Biochemist: The target is a bacterial lipocalin-like domain-containing protein: MKHLLPIILMAIVFSSCRKPAEPPTLTTVLISKEWKVSLAKDYGVTYTSFYNGMKFTFTADGKLKVNDGATIHNGTWSENPNDGTFTMDISSSLFQLDFISQQWKVTNASLTGINLVDDEISTTQELRFRNY

The starting nanobody, numbered sequentially along its chain, is: QVQLQESGGGLVQAGGSLRLSCAASGNIFSSDLMGWYRQAPGKEREFVAGIFWSGRTYYADSVKGRFTISRDNAKNTVYLQMNSLKPEDTAVYYCAVVVMKSSLLERRKYYWGQGTQVTVSS

Co-folded model of the target and the binder:
């Protein structure tokens, strides 16, 4: 957005012309909730069920934990808000966690859901989280 | 280059069994996943079962306890034993090798067979 600041210098009026609140950043959304995978696709193949029961927890220090019901897998995450990207790197012997350990482009981020693709123009992978 | 040939599909009654085979030619490395995928009309292709060289196996929840994947490493052949079949298992079944990458930015590569039809009548 879109700031209304200096333009309004001229007339105040402004009793109540306020700019909209800034949307939450991906970081603030991620660390506020626990997440589950609601969609996972790779080269046209659906893998969503591989993540059933897994709980993803992101913390502000850049750490990520995935609890699969039996084991906690540790990883890291980072955001680059300037280019709209998000990266996960999860250390695990489970290949499905390797499938999602990559850089992602963020196409939506809200308190109810996060949508990711590998590339917005030549999309081959999709990953979506929703509240656990 | 990897080439895959499936066999063993067919028509079977609900509750019945089928065994699929997939013979691979070409180099398959220990980090690669060999597996079975399926696609029903109007649906996207989905993972069914997979096996690594180590013998570790993975199953979609919808087939757990009913399907068993196995591999004969000397023949580069993967098998899918399908028991207690249901009409919703009806699909074209594809064998695949998925070449796994270790880089955060590298993509995976799938090598596909031609598919074999499995039809489960009610």
């Amino acid at each position: 957005m879109k700031h209304l600041l200096p333009i309004i210098l001229m007339a105040i009026v402004f009793s109540s012309c306020r700019k909209p609140a800034e949307p939450p950043t991906l970081t603030t959304v991620l660390i506020s909730k626990e997440w589950k995978v609601s969609l996972a696709k790779d080269y046209g193949v659906t893998y969503t069920s591989f993540y059933n029961g897994m709980k993803f927890t992101f913390t502000a220090d850049g750490k990520l934990k995935v609890n699969d019901g039996a084991t906690i897998h540790n990883g890291t995450w980072s955001e680059n808000p300037n280019d709209g990207t998000f990266t996960m790197d999860i250390s695990s012997s489970l290949f499905q966690l390797d499938f999602i350990s990559q850089q992602w482009k963020v196409t939506n981020a809200s308190l109810t859901g996060i949508n990711l693709v590998d590339d917005e123009i030549s999309t081959t992978q999709e990953l979506r989280f929703r509240n656990y | 280059q990897v080439q895959l040939q499936e066999s063993g599909g067919g028509l079977v009654q609900a509750g019945g069994s089928l065994r699929l085979s997939c013979a691979a030619s070409g180099n398959i490395f220990s980090s690669d996943l060999m597996g079975w995928y399926r696609q029903a009309p109007g649906k996207e292709r989905e993972f069914v079962a997979g096996i690594f060289w180590s013998g570790r196996t993975y199953y979609a929840d919808s087939v757990k306890g009913r399907f068993t994947i196995s591999r004969d490493n000397a023949k580069n052949t993967v098998y899918l034993q399908m028991n207690s079949l249901k009409p919703e298992d009806t699909a074209v079944y594809y064998c695949a090798v998925v070449v796994m990458k270790s880089s955060l930015l590298e993509r995976r590569k799938y090598y596909w067979g031609q598919g074999t039809q499995v039809t489960v009548s009610s």

Structural biologist: All structures and binding effects here are computed, not measured.

Biochemist: The first trial is R107→H, in the binder's CDR3. What does it do?

Structural biologist: R107 only grazes target Y43, and predicted binding is essentially unchanged. Histidine brushes target Y43, D118 and Q125, so neither side chain seems to contribute much here. The starting design remains the parent sequence.

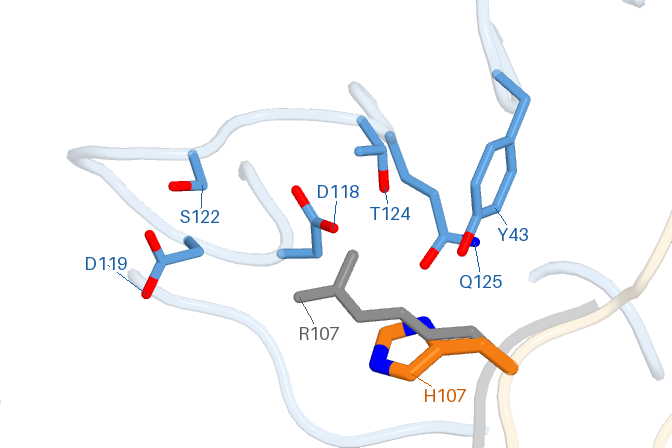
R107→H near target Y43, D118 and Q125, with the old side chain gray, the new one orange and target residues blue. Each close-up shows one of several predicted models, with close polar atoms joined by dashes; only those that persist from model to model count as bonds in the text.

Biochemist: What about L33→W/Y58→Q/Y59→M/R108→W?

Structural biologist: Binder L33 and Y58 rest against target F95, while Y59 makes no lasting contact. R108 forms a salt bridge with target D42 and touches F99. The variant is predicted to bind far more weakly and has no reliable placement. Disturbing both an aromatic patch and a charge pair could explain that.

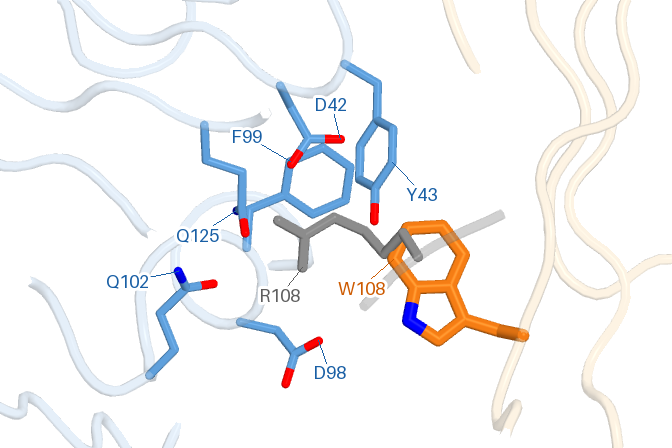
R108→W near target D42 and F99, with the variant overlaid on the parent's pose.

Biochemist: And Y58→F/L104→H/R107→L/R108→M?

Structural biologist: Binder Y58, R107 and R108 have the contacts just described, and L104 has no regular partner. The predicted effect is strongly negative, leaving the pose uncertain. Methionine offers length but no charge to pair with target D42, a plausible cause, though any of these changes could contribute.

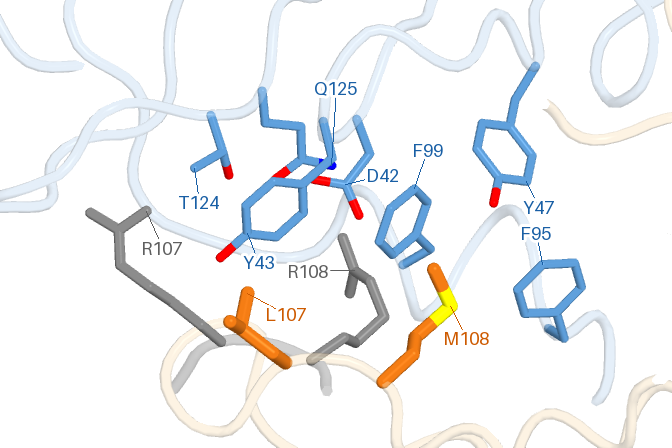
R108→M/R107→L near target D42, Y43 and F99.

Biochemist: How does S31→N/W53→L/S54→D/L104→R fare?

Structural biologist: These positions span all three CDRs, and none consistently touches the target. The variant comes out ahead in the prediction and becomes the parent sequence. Binder R104 now forms a salt bridge with target D89, while the other new residues stay out of contact. That pairing may help, but the gain belongs to the whole set.

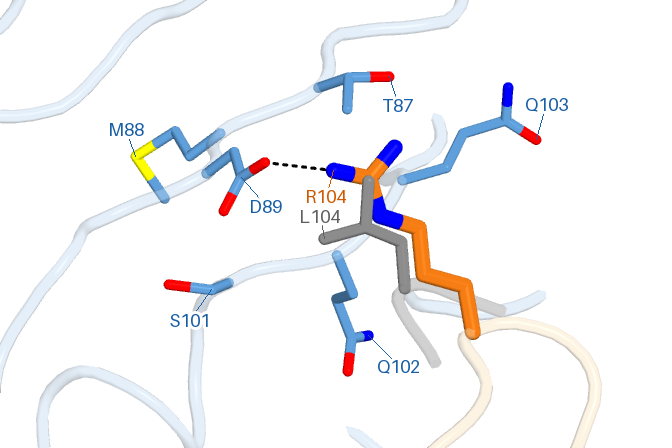
L104→R near target D89, Q102 and Q103.

Biochemist: Next is F29→S/N31→S/L53→S/R104→L.

Structural biologist: Of these binder residues, only R104 engages the target, through D89. The prediction comes out about level, and the parent sequence stays. Leucine lies against target D89, S101 and Q102, and its backbone hydrogen-bonds to that of Q103. The salt bridge therefore looks replaceable, at least alongside these other changes.

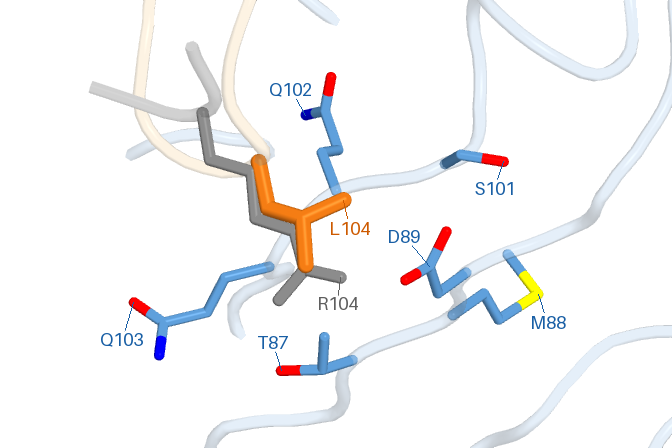
R104→L near target D89, S101, Q102 and Q103.

Biochemist: What happens with Y58→F/M100→I/R104→I/Y110→T?

Structural biologist: Binder Y58 contacts target F95 and Q96, M100 contacts F95 and F99, and R104 pairs with D89. Binder Y110 hydrogen-bonds to target D42 and Y47 and nestles against Y43. This variant falls far behind in the prediction, with no dependable pose. Threonine keeps a hydroxyl but probably lacks tyrosine's reach, one of several possible losses.

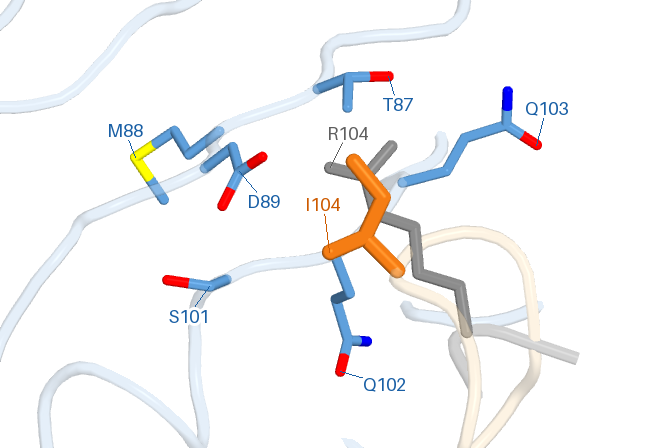
R104→I near target D89, Q102 and Q103.

Biochemist: And F52→A alone, in CDR2?

Structural biologist: The binder's phenylalanine leans on target F95. With alanine, the design is predicted to bind more weakly. The contact disappears, presumably because a methyl group cannot cover the target's hydrophobic ring.

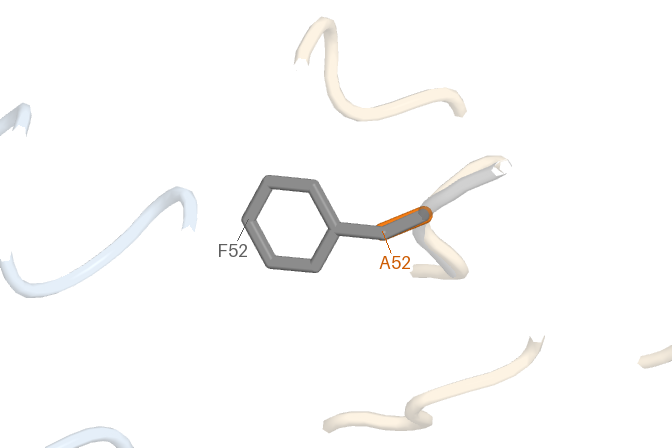
F52→A, with the old binder overlaid on the new pose and no target residue close enough to show.

Biochemist: What does E106→L do in CDR3?

Structural biologist: The glutamate has no stable partner on the target. The predicted effect is positive, and this change is carried into the parent sequence. Leucine settles against target Y43, whose ring probably suits a hydrocarbon better than a carboxylate. Neighboring binder R107 also shifts, trading target D118 and T124 for hydrogen bonds with Y43 and Q102, so the benefit may involve the whole loop.

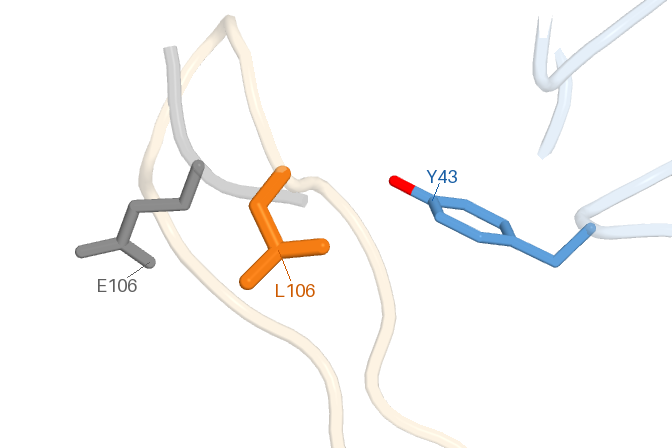
E106→L beside target Y43, with the old binder overlaid on the new pose.

Biochemist: How about V99→P?

Structural biologist: Binder V99, early in CDR3, stays clear of the target. The variant is predicted to bind much more weakly. Proline makes no contact either, but binder Y58 and R107 lose hydrogen bonds to target F95, Y43 and Q102. Proline restricts the backbone and lacks an amide hydrogen, so it may distort the base of the loop.

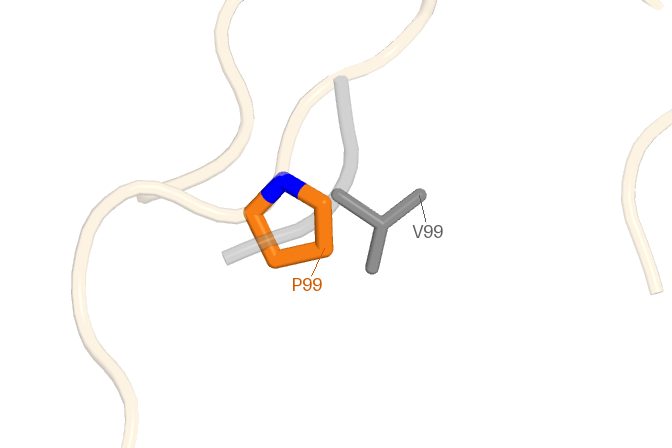
V99→P, with no target residue close enough to show.

Biochemist: Then comes F52→L/R56→T/Y58→R/R107→Y.

Structural biologist: Binder F52 and Y58 flank target F95, with Y58 also hydrogen-bonding to its backbone. R56 skims target S93 and F95, and R107 bonds to Y43 and Q102. The predicted effect is large and negative. Of the replacements, only R58 keeps contact, along target L94, F95 and Q96. Removing aromatic rings around F95 while loosening CDR3 probably compounds the cost.

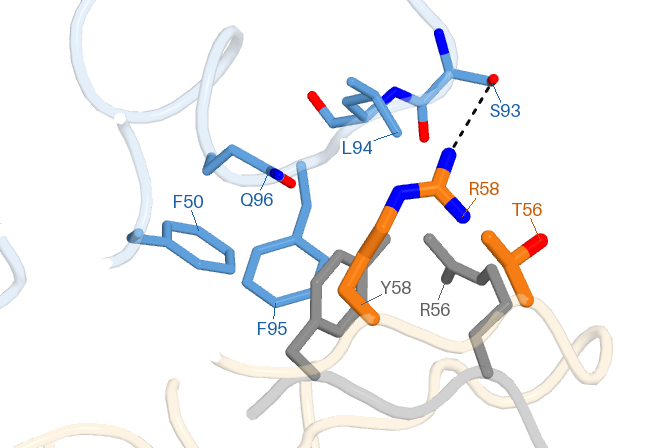
Y58→R/R56→T near target S93, L94, F95 and Q96.

Biochemist: And L53→W/R104→L/L105→S/L106→E?

Structural biologist: Binder L53 has no target partner, and R104 by now hydrogen-bonds to target Q103. L105 lightly touches target Y43, while L106 sits against it. This set comes out far behind in the prediction. Leucine at 104 again meets target D89, S101 and Q102, but S105 and E106 lose touch. Withdrawing hydrophobic cover from Y43 is a likely contributor.

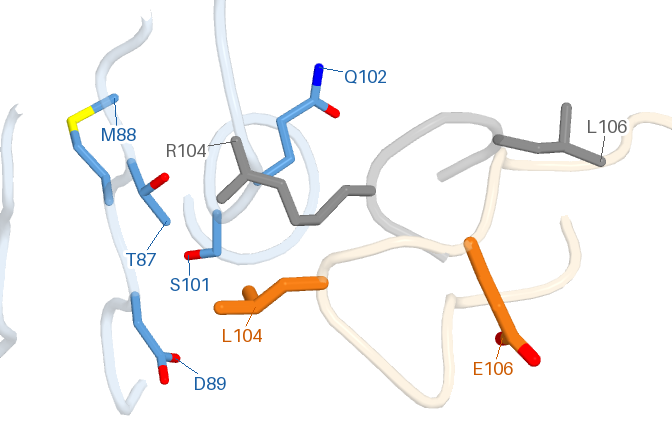
R104→L/L106→E with target D89, S101 and Q102, the old binder overlaid on the new pose.

Biochemist: What follows from L33→R/L106→H/R107→Y/R108→N?

Structural biologist: Binder L33 contacts target F95. The three CDR3 residues all engage target Y43, with R107 also reaching Q102 and R108 reaching D42 and F99. Predicted binding is much weaker. R33 still meets F95 and Y107 touches Y43, but H106 loses contact. N108 retains only a hydrogen bond to D42, suggesting that a short, neutral side chain is a poor substitute, though it is not tested alone.

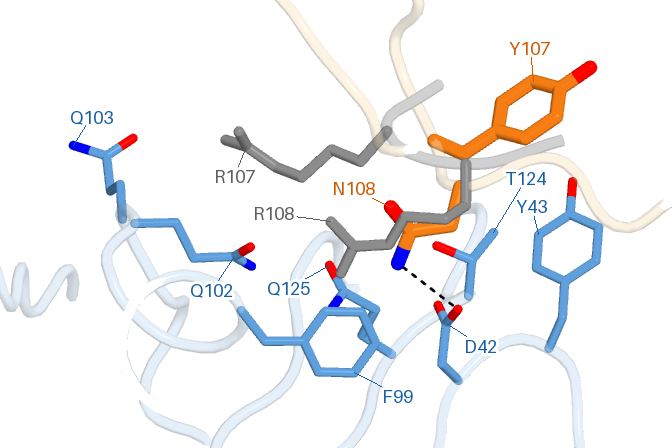
R108→N/R107→Y near target D42, Y43, F99 and Q102.

Biochemist: What about L105→S by itself?

Structural biologist: This binder leucine makes only glancing contact with target Y43. The change comes out behind in the prediction. Serine loses that touch, and binder R107 lets go of target Y43 and Q102. The leucine may help position the loop more than its own contact suggests.

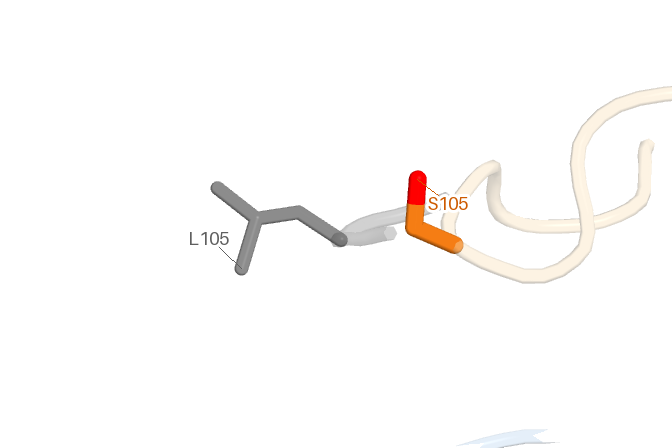
L105→S, with the old binder overlaid on the new pose and no target residue close enough to show.

Biochemist: And Y110→F, which removes a hydroxyl?

Structural biologist: Binder Y110 lies among target Y43, V45 and Y47, hydrogen-bonding to Y47 and to both the side chain and backbone of D42. The predicted effect is strongly negative, and no trustworthy pose emerges. Since the ring is retained, the hydroxyl's bonds appear central to anchoring the binder.

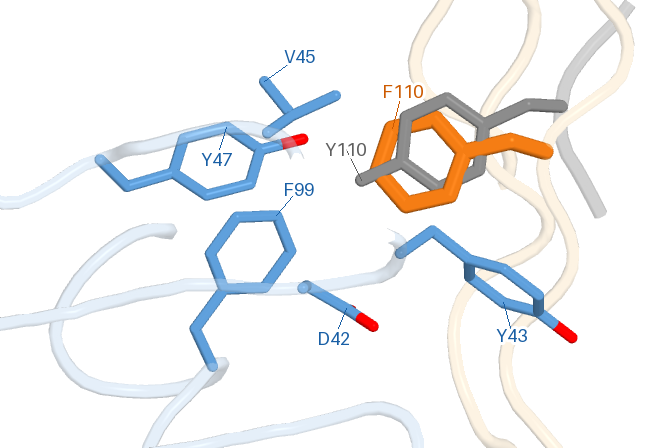
Y110→F among target D42, Y43, V45 and Y47.

Biochemist: F52→Y adds a hydroxyl. How does that go?

Structural biologist: Binder F52 presses against target F95, and the tyrosine variant is predicted to bind more weakly. Y52 hydrogen-bonds to the backbone of F95, but the ring packing goes, as does binder Y58's bond to that backbone. Together with the alanine result, this suggests that nonpolar coverage matters more here than a new polar contact.

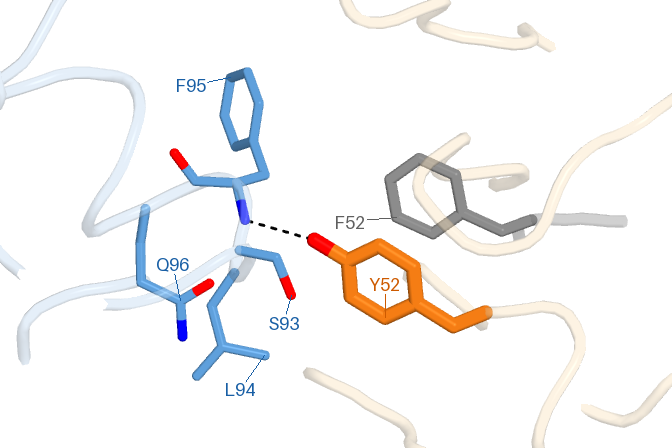
F52→Y near target L94, F95 and Q96.

Biochemist: What of L33→V/R56→K/Y58→R/Y110→F?

Structural biologist: The first three binder residues border target F95, R56 only faintly, and Y110 bonds to target D42 and Y47. The variant lands far behind in the prediction, without a credible placement. Y110→F has that effect alone, so little can be inferred about the other changes.

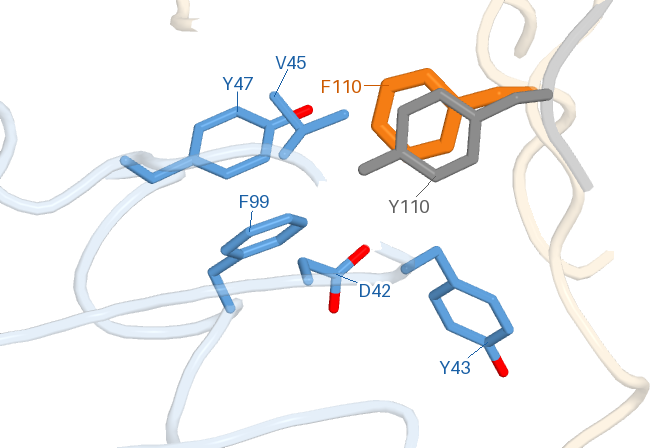
Y110→F near target D42, Y43 and Y47, with the variant overlaid on the parent's pose.

Biochemist: And R56→T on its own?

Structural biologist: Binder R56 just brushes target S93 and F95. The predicted effect is negative. Threonine no longer reaches them, and binder R107 and R108 lose some contacts with target Y43 and Q102. A slight shift in the pose is possible, but the local contacts do not explain the result well.

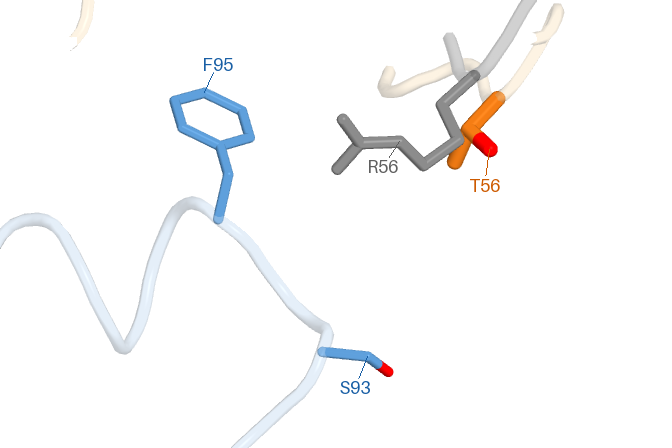
R56→T near target S93 and F95.

Biochemist: How does F52→L/L106→K/R107→S/R108→L turn out?

Structural biologist: Binder F52 covers target F95, L106 lies against Y43, R107 bonds to Y43 and Q102, and R108 pairs with D42. The variant is predicted to bind far more weakly, and its pose is unresolved. It gives up hydrophobic partners and a salt bridge together, so no single cause stands out.

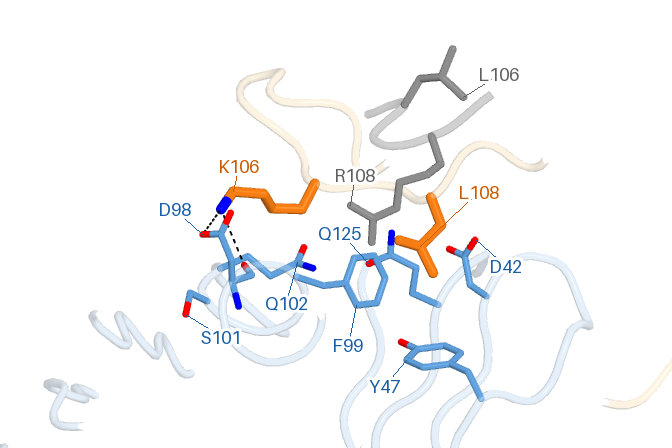
R108→L/L106→K near target D42, F99 and Q102.

Biochemist: Which design is best overall?

Structural biologist: The one carrying S31→N/W53→L/S54→D/L104→R/E106→L. It is predicted to bind more tightly than the starting design, with moderate confidence in the interface. Its sequence is: QVQLQESGGGLVQAGGSLRLSCAASGNIFSNDLMGWYRQAPGKEREFVAGIFLDGRTYYADSVKGRFTISRDNAKNTVYLQMNSLKPEDTAVYYCAVVVMKSSRLLRRKYYWGQGTQVTVSS

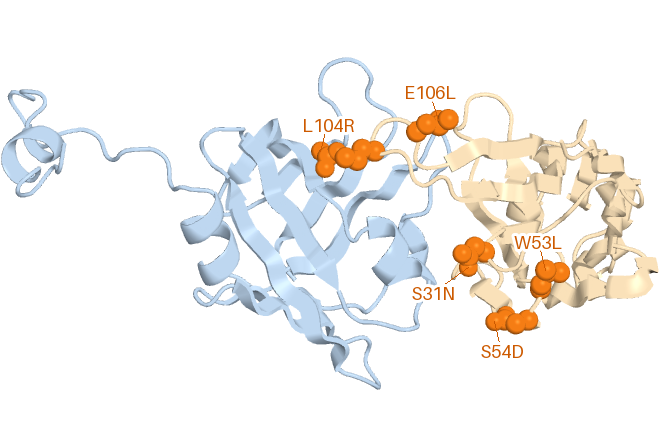
The final complex, with the target pale blue, the binder pale orange and side chains that differ from the start shown as orange spheres.

Biochemist: So what does this target want from a binder?

Structural biologist: The predictions favor engaging two neighboring patches. At the target's stretch from D42 to Y47, they favor tyrosine at binder 110, hydroxyl included, and leucines at 105 and 106 near Y43. Arginine at 108 complements target D42 and F99. Every variant replacing it falls far behind, although always with other changes present.

At target F95, they favor a hydrophobic surround of binder L33, F52, Y58 and M100. The evidence is clearest for phenylalanine at 52, and nearby arginine at 56 is preferred to threonine. Position 104 appears more flexible, accommodating arginine or leucine.

The binder's framework contributes too, though no trial changes these contacts: Y37 and W112 meet target V45, F47 meets Y47 and F50, E44 pairs with K41, and the backbones of R45 and F47 bond to T46.

The predictions argue against proline at binder 99, serine at 105, glutamate at 106, alanine or tyrosine at 52, and above all losing the hydroxyl of Y110.